Scientist: The surface our minibinder covers has exposed strands and a largely hydrophobic helix face, on an F-box associated domain-containing protein from Caenorhabditis remanei.

The target sequence is: MGSVKIGGEHVRIKMEHLNGYIISYWDNAVNGLKVITDYVTNLFNVDVSDIWASKQSLHMIEWVNSRQKTPLKNVLYSSATATSEEEMIYILKDCRPISRLSIHLKPPQNFRFAEKFPKIDCLEISNSKWVTIDDLLSMDGIDIHLDNASLTNSDLNVFLRHWLS

The starting binder is: MAKIELPVDDDGNVYLPIGFLDEDGNVVGIFKDPLKPDDEDDDEIERKYNAFLDYLSDDDGDLDDLRDAFN

Computed backbone of the complex, before any changes:
Amino acid sequence: MGSVKIGGEHVRIKMEHLNGYIISYWDNAVNGLKVITDYVTNLFNVDVSDIWASKQSLHMIEWVNSRQKTPLKNVLYSSATATSEEEMIYILKDCRPISRLSIHLKPPQNFRFAEKFPKIDCLEISNSKWVTIDDLLSMDGIDIHLDNASLTNSDLNVFLRHWLS
Amino acid sequence: MAKIELPVDDDGNVYLPIGFLDEDGNVVGIFKDPLKPDDEDDDEIERKYNAFLDYLSDDDGDLDDLRDAFN
């Protein structure tokens, strides 16, 4: 185990050659993620393309979007704890990945999304009982995957007629 | 605990993933498909990656100096 200087700070590191990754140790994980992300993107002249976030790191999506012009390609959000209405609206409205949004969460009770869904190639929702037929009609995804939906056959017929028209 | 994962496949291609695990083992991270900038050749990316690994292996390696050397 050694240390390096990055962003003006000395950071302890460990190399895990068997697993093919490097471990750095930070008092604040969010600060460490930001420092490393800035360093790697600048060194290799690339932007962040993919984020897998949880409740503790949801604000990292906002930070990445604010620091780069290139939109995110893929976002996955996973949480075992209940998601607030504000968090749910942010995930659905403001993450803005262009290829895939995958959400595996407990929605807030009686959640309704009263806005237009953003354009995206693929949308996956694992707990989708809150999704209405009006929501589906506002989705512009090519590939929509819903688990535990509460849509009726009549709702599905309306959706299919819209999609085929 | 924050971890950075920089895998290299069997063909020597460099992937630039960024990923963290928190104290509870939950993934808190940024993942990237294998990508390289369209205008950067494979040799330059490999040189940067090998230099990055070398600095990480040196005790008190100055990563700020490394970044400045490539800019």
């Amino acid at each position: 185990m050694g240390s390096v200087k990055i962003g003006g700070e000395h950071v302890r590191i460990k190399m895990e050659h068997l697993n093919g990754y490097i471990i750095s140790y930070w008092d604040n994980a969010v600060n460490g993620l930001k420092v490393i992300t800035d360093y790697v993107t600048n060194l290799f002249n690339v932007d962040v393309s993919d984020i897998w976030a949880s409740k503790q790191s949801l604000h990292m999506i906002e930070w990445v979007n604010s620091r780069q012009k290139t939109p995110l390609k893929n976002v996955l959000y996973s949480s075992a704890t209940a998601t607030s209405e504000e968090e749910m609206i942010y995930i659905l409205k403001d993450c803005r990945p262009i290829s895939r949004l995958s959400i595996h969460l407990k929605p807030p009770q009686n959640f309704r999304f009263a806005e237009k869904f953003p354009k995206i190639d693929c949308l996956e929702i694992s707990n989708s009982k809150w999704v209405t037929i009006d929501d589906l009609l506002s989705m512009d995804g090519i590939d929509i995957h819903l688990d535990n939906a509460s849509l009726t056959n009549s709702d599905l017929n309306v959706f299919l007629r819209h999609w085929l028209s | 605990m924050a971890k950075i994962e920089l895998p290299v496949d069997d063909d020597g291609n460099v992937y630039l993933p960024i990923g963290f695990l928190d104290e509870d083992g939950n993934v808190v991270g940024i993942f990237k498909d294998p990508l390289k900038p369209d205008d950067e050749d494979d040799d330059e990316i490999e040189r940067k990656y090998n230099a990055f690994l070398d600095y990480l292996s040196d005790d008190d390696g100055d990563l700020d100096d490394l970044r400045d050397a490539f800019n």

Colleague: All structures and binding outcomes here are computed from models, with nothing measured. Each trial alters the baseline, the best binder so far, and only an improvement replaces it.

Scientist: Take I30H with F31W, on the binder's second strand. Ile30 rests against target Asp50 and Ile51, while Phe31 grazes target Ser49.

Colleague: The variant is a much poorer predicted binder, with no reliable pose. Polar histidine may suit the contact with target Ile51 badly, or tryptophan may crowd the strand.

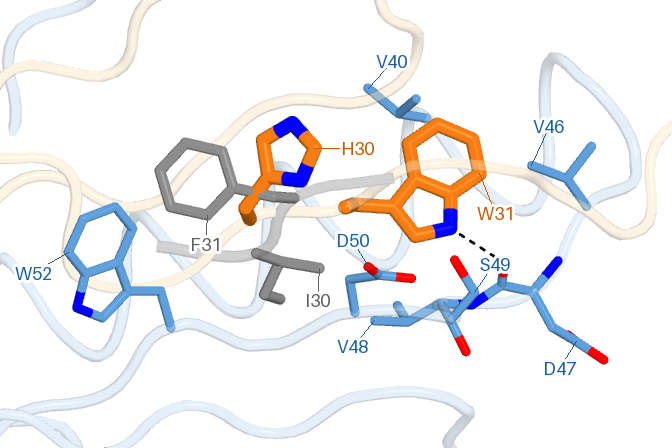
I30H and F31W near target Ser49, Asp50 and Trp52, with old side chains gray, new ones orange and target residues blue. The close-ups each come from a single predicted structure, whose polar contacts are dashed; the discussion ignores those that don't recur across predictions.

Scientist: What about the helical substitutions F52I and L63M? Phe52 contacts target Tyr39, Leu43 and Phe44. Leu63 meets target Val4, Ile6 and Tyr39, with backbone hydrogen bonds to Lys5 and Tyr39.

Colleague: They give a far poorer predicted binder that cannot be placed confidently. Both replacements are hydrophobic, so shape probably matters too.

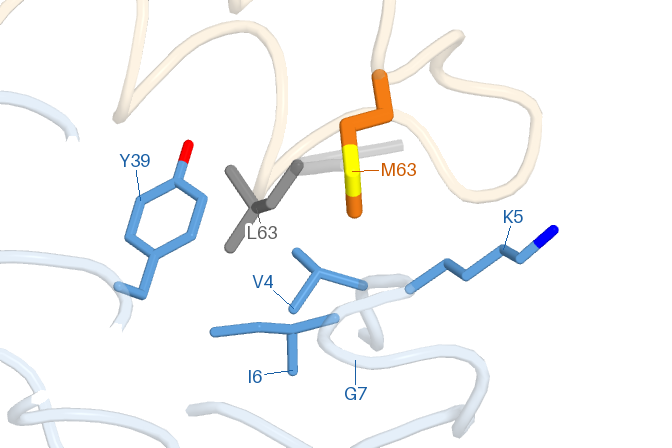
L63M, overlaid on the earlier pose, beside target Val4, Ile6 and Tyr39.

Scientist: And F20L with F70M? Phe20, on the first strand, lies against target Leu33 and Ile36. Phe70, in the second helix, touches target Leu43.

Colleague: This is a poorer predicted binder, and its pose is uncertain. Aliphatic chains may cover those patches less well than broad rings.

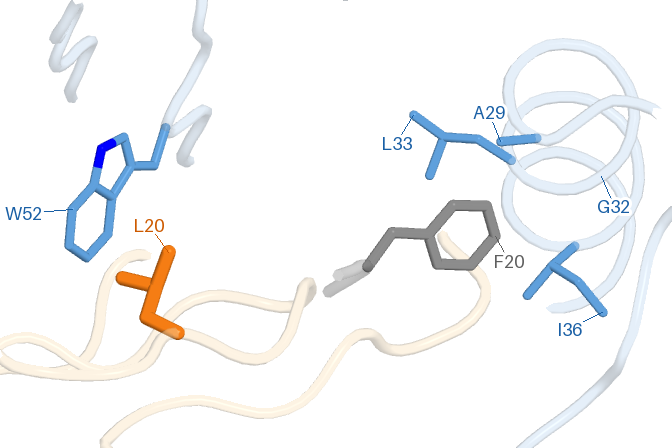
F20L, overlaid on the earlier pose, near target Leu33 and Ile36.

Scientist: Next come I4A and K48E. Loop residue Ile4 touches target Ile36. Lys48, in the first helix, leans on target Phe44 and hydrogen-bonds to the backbone of target Leu43.

Colleague: The result is a much poorer predicted binder without a dependable pose. Glutamate cannot donate lysine's hydrogen bond, and alanine offers less hydrophobic surface, so either could contribute.

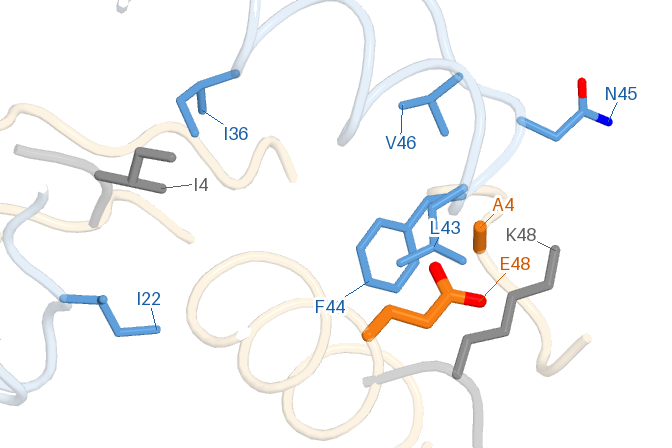
I4A and K48E, overlaid on the earlier pose, near target Ile36, Leu43 and Phe44.

Scientist: How do F31G and L56Y fare? Phe31 only brushes target Ser49, while Leu56, in the first helix, sits against target Ile13 and Ile22.

Colleague: Together they make a far poorer predicted binder, with no settled placement. Glycine may loosen the strand, and tyrosine may be too bulky between the isoleucines.

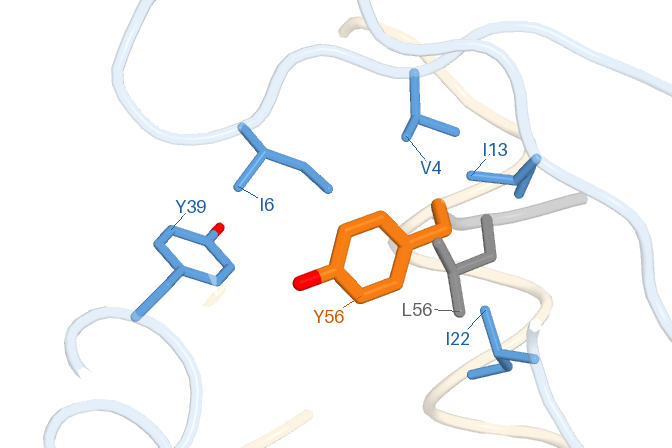
L56Y beside target Ile13, Ile22 and Tyr39.

Scientist: Consider I18K and D64Q. Ile18, on the first strand, contacts target Val40. Asp64, in the second helix, touches target Ile6 and hydrogen-bonds to the target backbone at Gly7 and Gly8.

Colleague: That design is a much poorer predicted binder, and its docking is unresolved. Lysine probably brings charge into a hydrophobic contact, while longer, neutral glutamine may miss the backbone bonds.

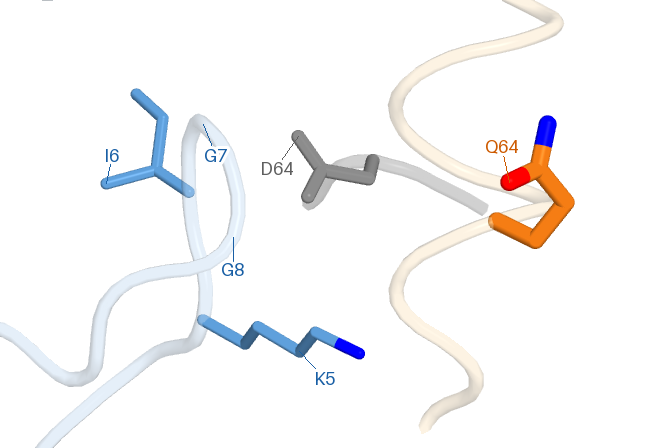
D64Q, overlaid on the earlier pose, beside target Ile6, Gly7 and Gly8.

Scientist: What of L56F with L66V? Leu56 contacts target Ile13 and Ile22, and Leu66, in the second helix, skims target Tyr39.

Colleague: A far poorer predicted binder results, lacking a trustworthy pose. An aromatic ring may again fit badly at binder position 56, though valine's weak preference for helices could also matter.

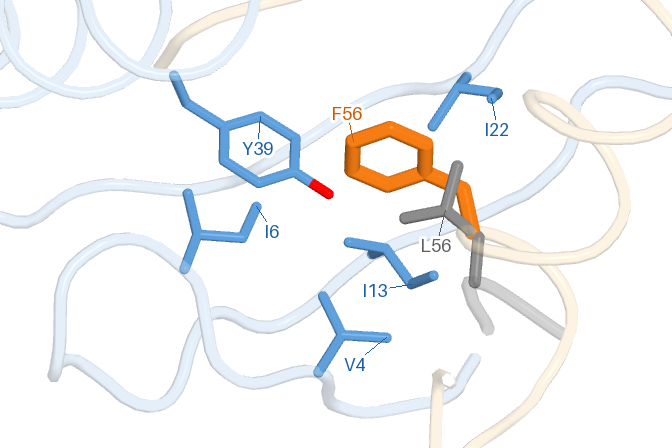
L56F near target Val4, Ile13 and Ile22.

Scientist: Now K32F and R67L. Lys32, on the second strand, makes glancing contact with target Val46, Ser49 and Asp50. Arg67, in the second helix, rests on target Tyr39.

Colleague: This is a better predicted binder, so both substitutions enter the baseline. Phe32 nestles among target Thr37, Val40, Thr41, Val46 and Val48. Leu67 keeps target Tyr39 and adds Asn42 and Leu43. Binder Phe31 gains backbone bonding to target Ser49, though binder Val27 leaves target Trp52. Replacing charges with hydrophobic chains probably suits these sites, but the credit cannot be divided.

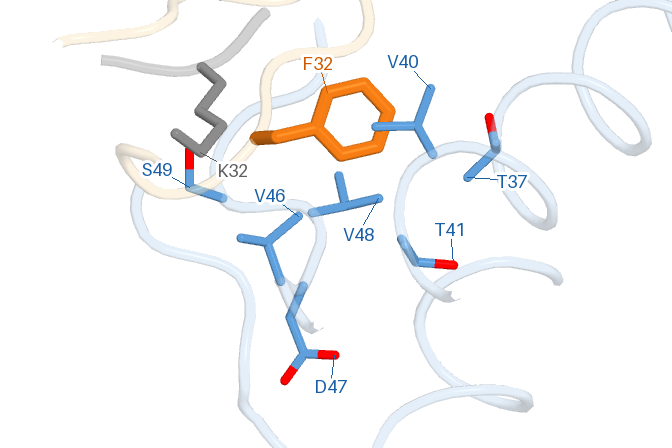
K32F among target Thr37, Val40, Thr41, Val46 and Val48.

Scientist: From there, what do L16I and L63I do? Leu16, on the first strand, touches target Phe44. Leu63 contacts target Val4, Ile6 and Tyr39 and makes its backbone bonds.

Colleague: They yield a poorer predicted binder. Ile16 still reaches target Phe44, but Ile63 retains only its packing against target Tyr39. Binder Phe52 also loses target Tyr39, among other lost contacts. Leucine's shape may fit position 63 better than either isoleucine or methionine.

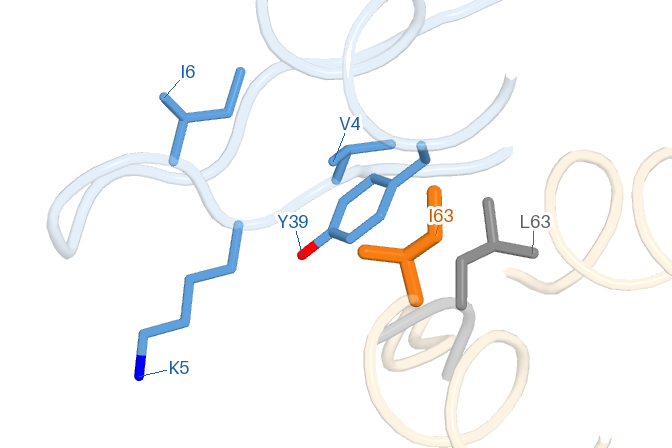
L63I beside target Val4, Lys5, Ile6 and Tyr39.

Scientist: And N26L with Y49M? Loop residue Asn26 meets target Gln56, and Tyr49, in the first helix, lies against target Phe44.

Colleague: The pair makes a much poorer predicted binder with no convincing pose. Methionine gives up an aromatic contact, and leucine may suit the polar neighbourhood less than asparagine.

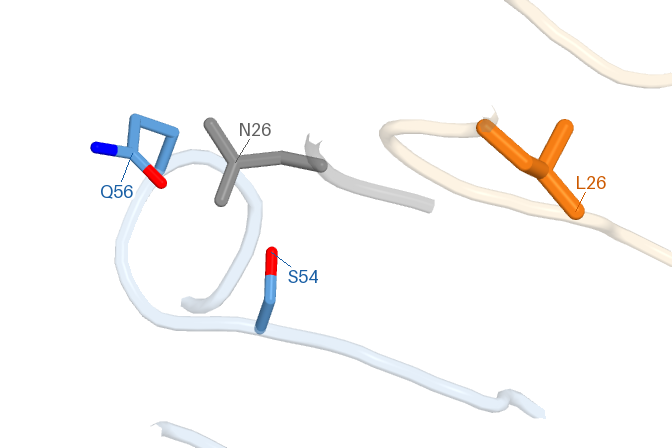
N26L, overlaid on the earlier pose, near target Ser54 and Gln56.

Scientist: Then there are V28E and L56R. Val28, on the second strand, contacts target Leu33 and Ser57, while Leu56 touches target Ile22.

Colleague: We get a far poorer predicted binder, its position undetermined. Both substitutions put charge against hydrophobic surface, which is likely costly. Arginine also shares the aromatic replacements' greater length at position 56.

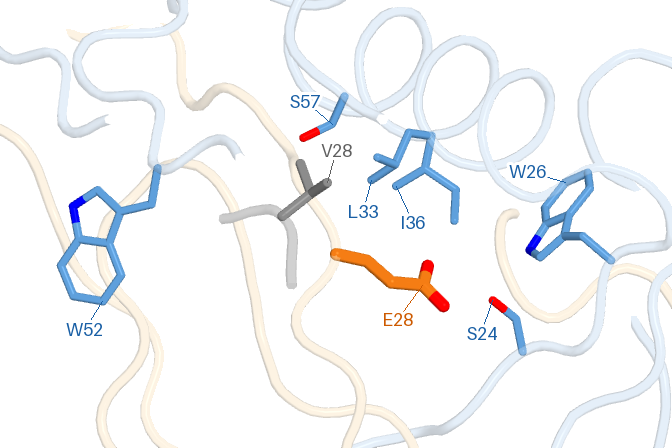
V28E, overlaid on the earlier pose, near target Leu33, Trp52 and Ser57.

Scientist: How about I4L and F31H? Ile4 has no persistent contact in this baseline. Phe31 bonds through its backbone to target Ser49 and Asp50, and lies against Asp50 and Trp52.

Colleague: It is a poorer predicted binder. Leu4 just grazes target His17. His31 keeps the backbone bonds but loses target Trp52, which binder Val27 regains, and binder Asp59 loses its bond to target Ser3. The smaller, more polar ring may provide less useful packing.

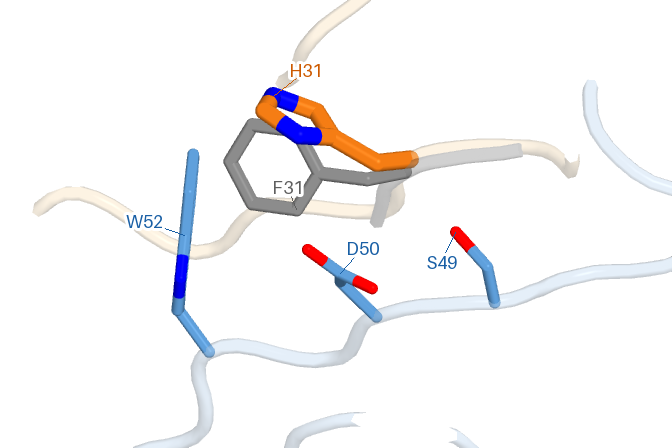
F31H beside target Ser49, Asp50 and Trp52.

Scientist: What happens with F20Y and F52I? Phe20 contacts target Leu33, and Phe52 spans target Tyr39, Leu43 and Phe44.

Colleague: The outcome is a much poorer predicted binder with no reliable pose. F52I has now appeared in two such variants, suggesting that its ring matters, although burying tyrosine's hydroxyl could hurt too.

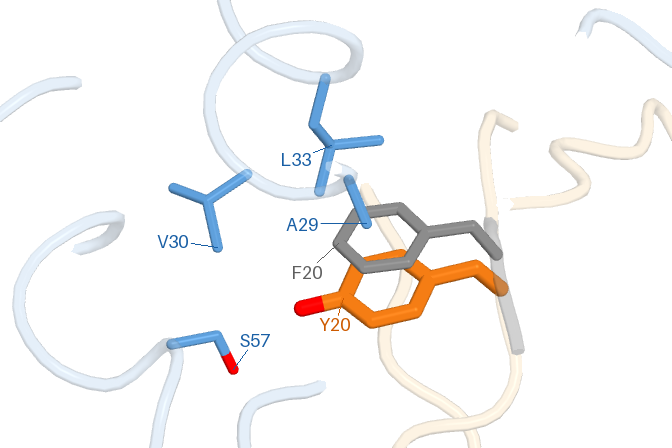
F20Y near target Ala29, Leu33 and Ser57.

Scientist: Take D33R and D62W. Asp33, on the second strand, pairs its backbone with target Asp47. Loop residue Asp62 lies against target Lys5.

Colleague: That is a far poorer predicted binder, and no placement is convincing. Arginine may be repelled by target Lys73, while tryptophan removes a negative charge beside target Lys5.

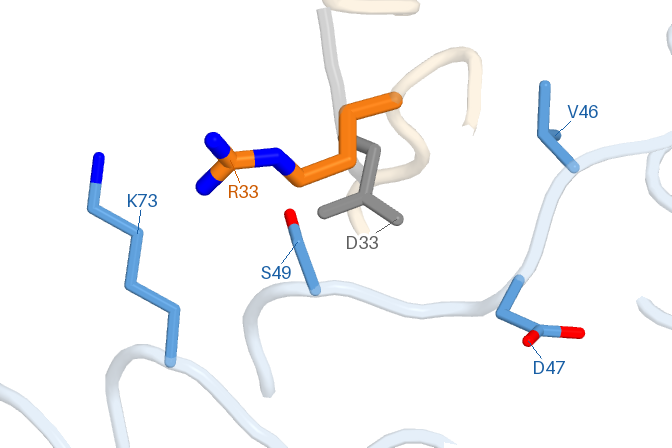
D33R near target Asp47, Ser49 and Lys73.

Scientist: What about E5G in the opening loop and L21V on the first strand? Neither old residue holds a steady target contact in this baseline.

Colleague: They produce a better predicted binder and are carried forward. Gly5 brushes target Ile22, and Val21 makes no lasting contact. Binder Ala2 gains a backbone bond to target Trp26 and binder Lys3 meets target Ile23, while binder Val28 leaves target Leu33. The substituted residues' contacts explain little; a more flexible loop or steadier strand might help.

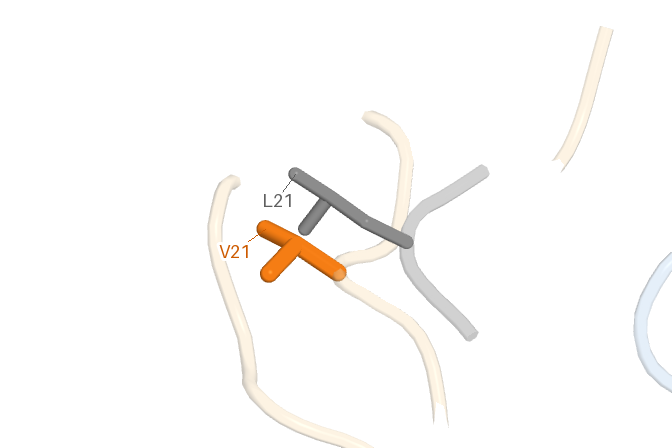
L21V, with no target residue close enough to draw.

Scientist: And G19V with D33F? Gly19, on the first strand, grazes target Leu33. Asp33 pairs with target Asp47 through the backbone, sits near its like charge, and forms a salt bridge with target Lys73.

Colleague: This too is a better predicted binder, and both substitutions stay. The pose shifts: Val19 pairs its backbone with target Ile22 and Ser24, while Phe33 settles among target Thr37, Val40, Val46, Asp47 and Val48. Binder Tyr15 hydrogen-bonds to target Lys73, and the recent contacts of binder Ala2 and Lys3 disappear. Valine's preference for strands, extra burial and relief of charge repulsion could all contribute.

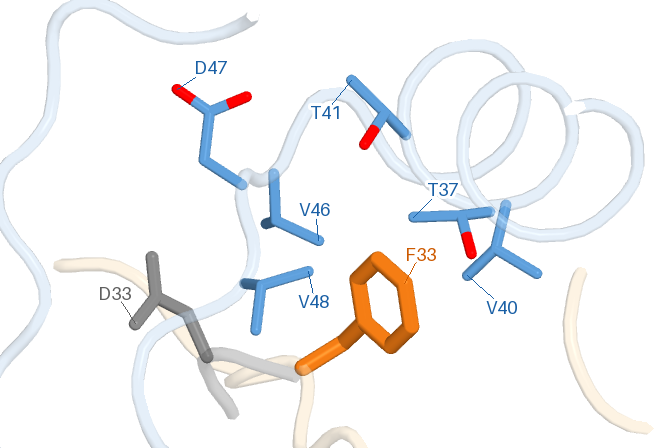
D33F among target Thr37, Val40, Val46 and Val48, with the old binder overlaid on the new pose.

Scientist: Which design is best overall?

Colleague: That one, combining E5G, G19V, L21V, K32F, D33F and R67L. It is a far better predicted binder than the start, with a confidently modelled interface.

Its sequence is: MAKIGLPVDDDGNVYLPIVFVDEDGNVVGIFFFPLKPDDEDDDEIERKYNAFLDYLSDDDGDLDDLLDAFN

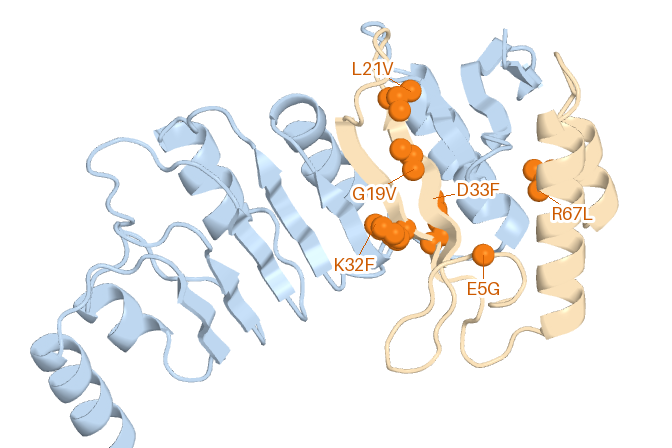
The final complex, with the target pale blue, the binder pale orange and side chains that differ from the start as orange spheres.

Scientist: So what does this target want?

Colleague: The predictions favor backbone pairing backed by hydrophobic packing. Binder Val19 and Val21 pair along the target strand from Ile22 to Trp26, while binder Ile30 and Phe32 pair with target Trp52, Asp50 and Ser49. In the shifted pose, binder Phe33 fills the hollow around target Val40 and Val46, and binder Phe31 reaches target Ile51, Met60 and Val64.

Around target Tyr39, Leu43 and Phe44, they favor binder aromatics at 49, 52 and 70 and leucine at 67. Binder positions 56 and 63 appear to need leucine's shape, while Lys48 and Asp64 supply hydrogen bonds to the target backbone.

Since every trial pairs substitutions, single-position preferences remain inferences. Still, the predictions argue against charge at hydrophobic binder positions 18, 28 and 56, larger side chains at 56, and giving up the phenylalanines at 20, 31 and 52.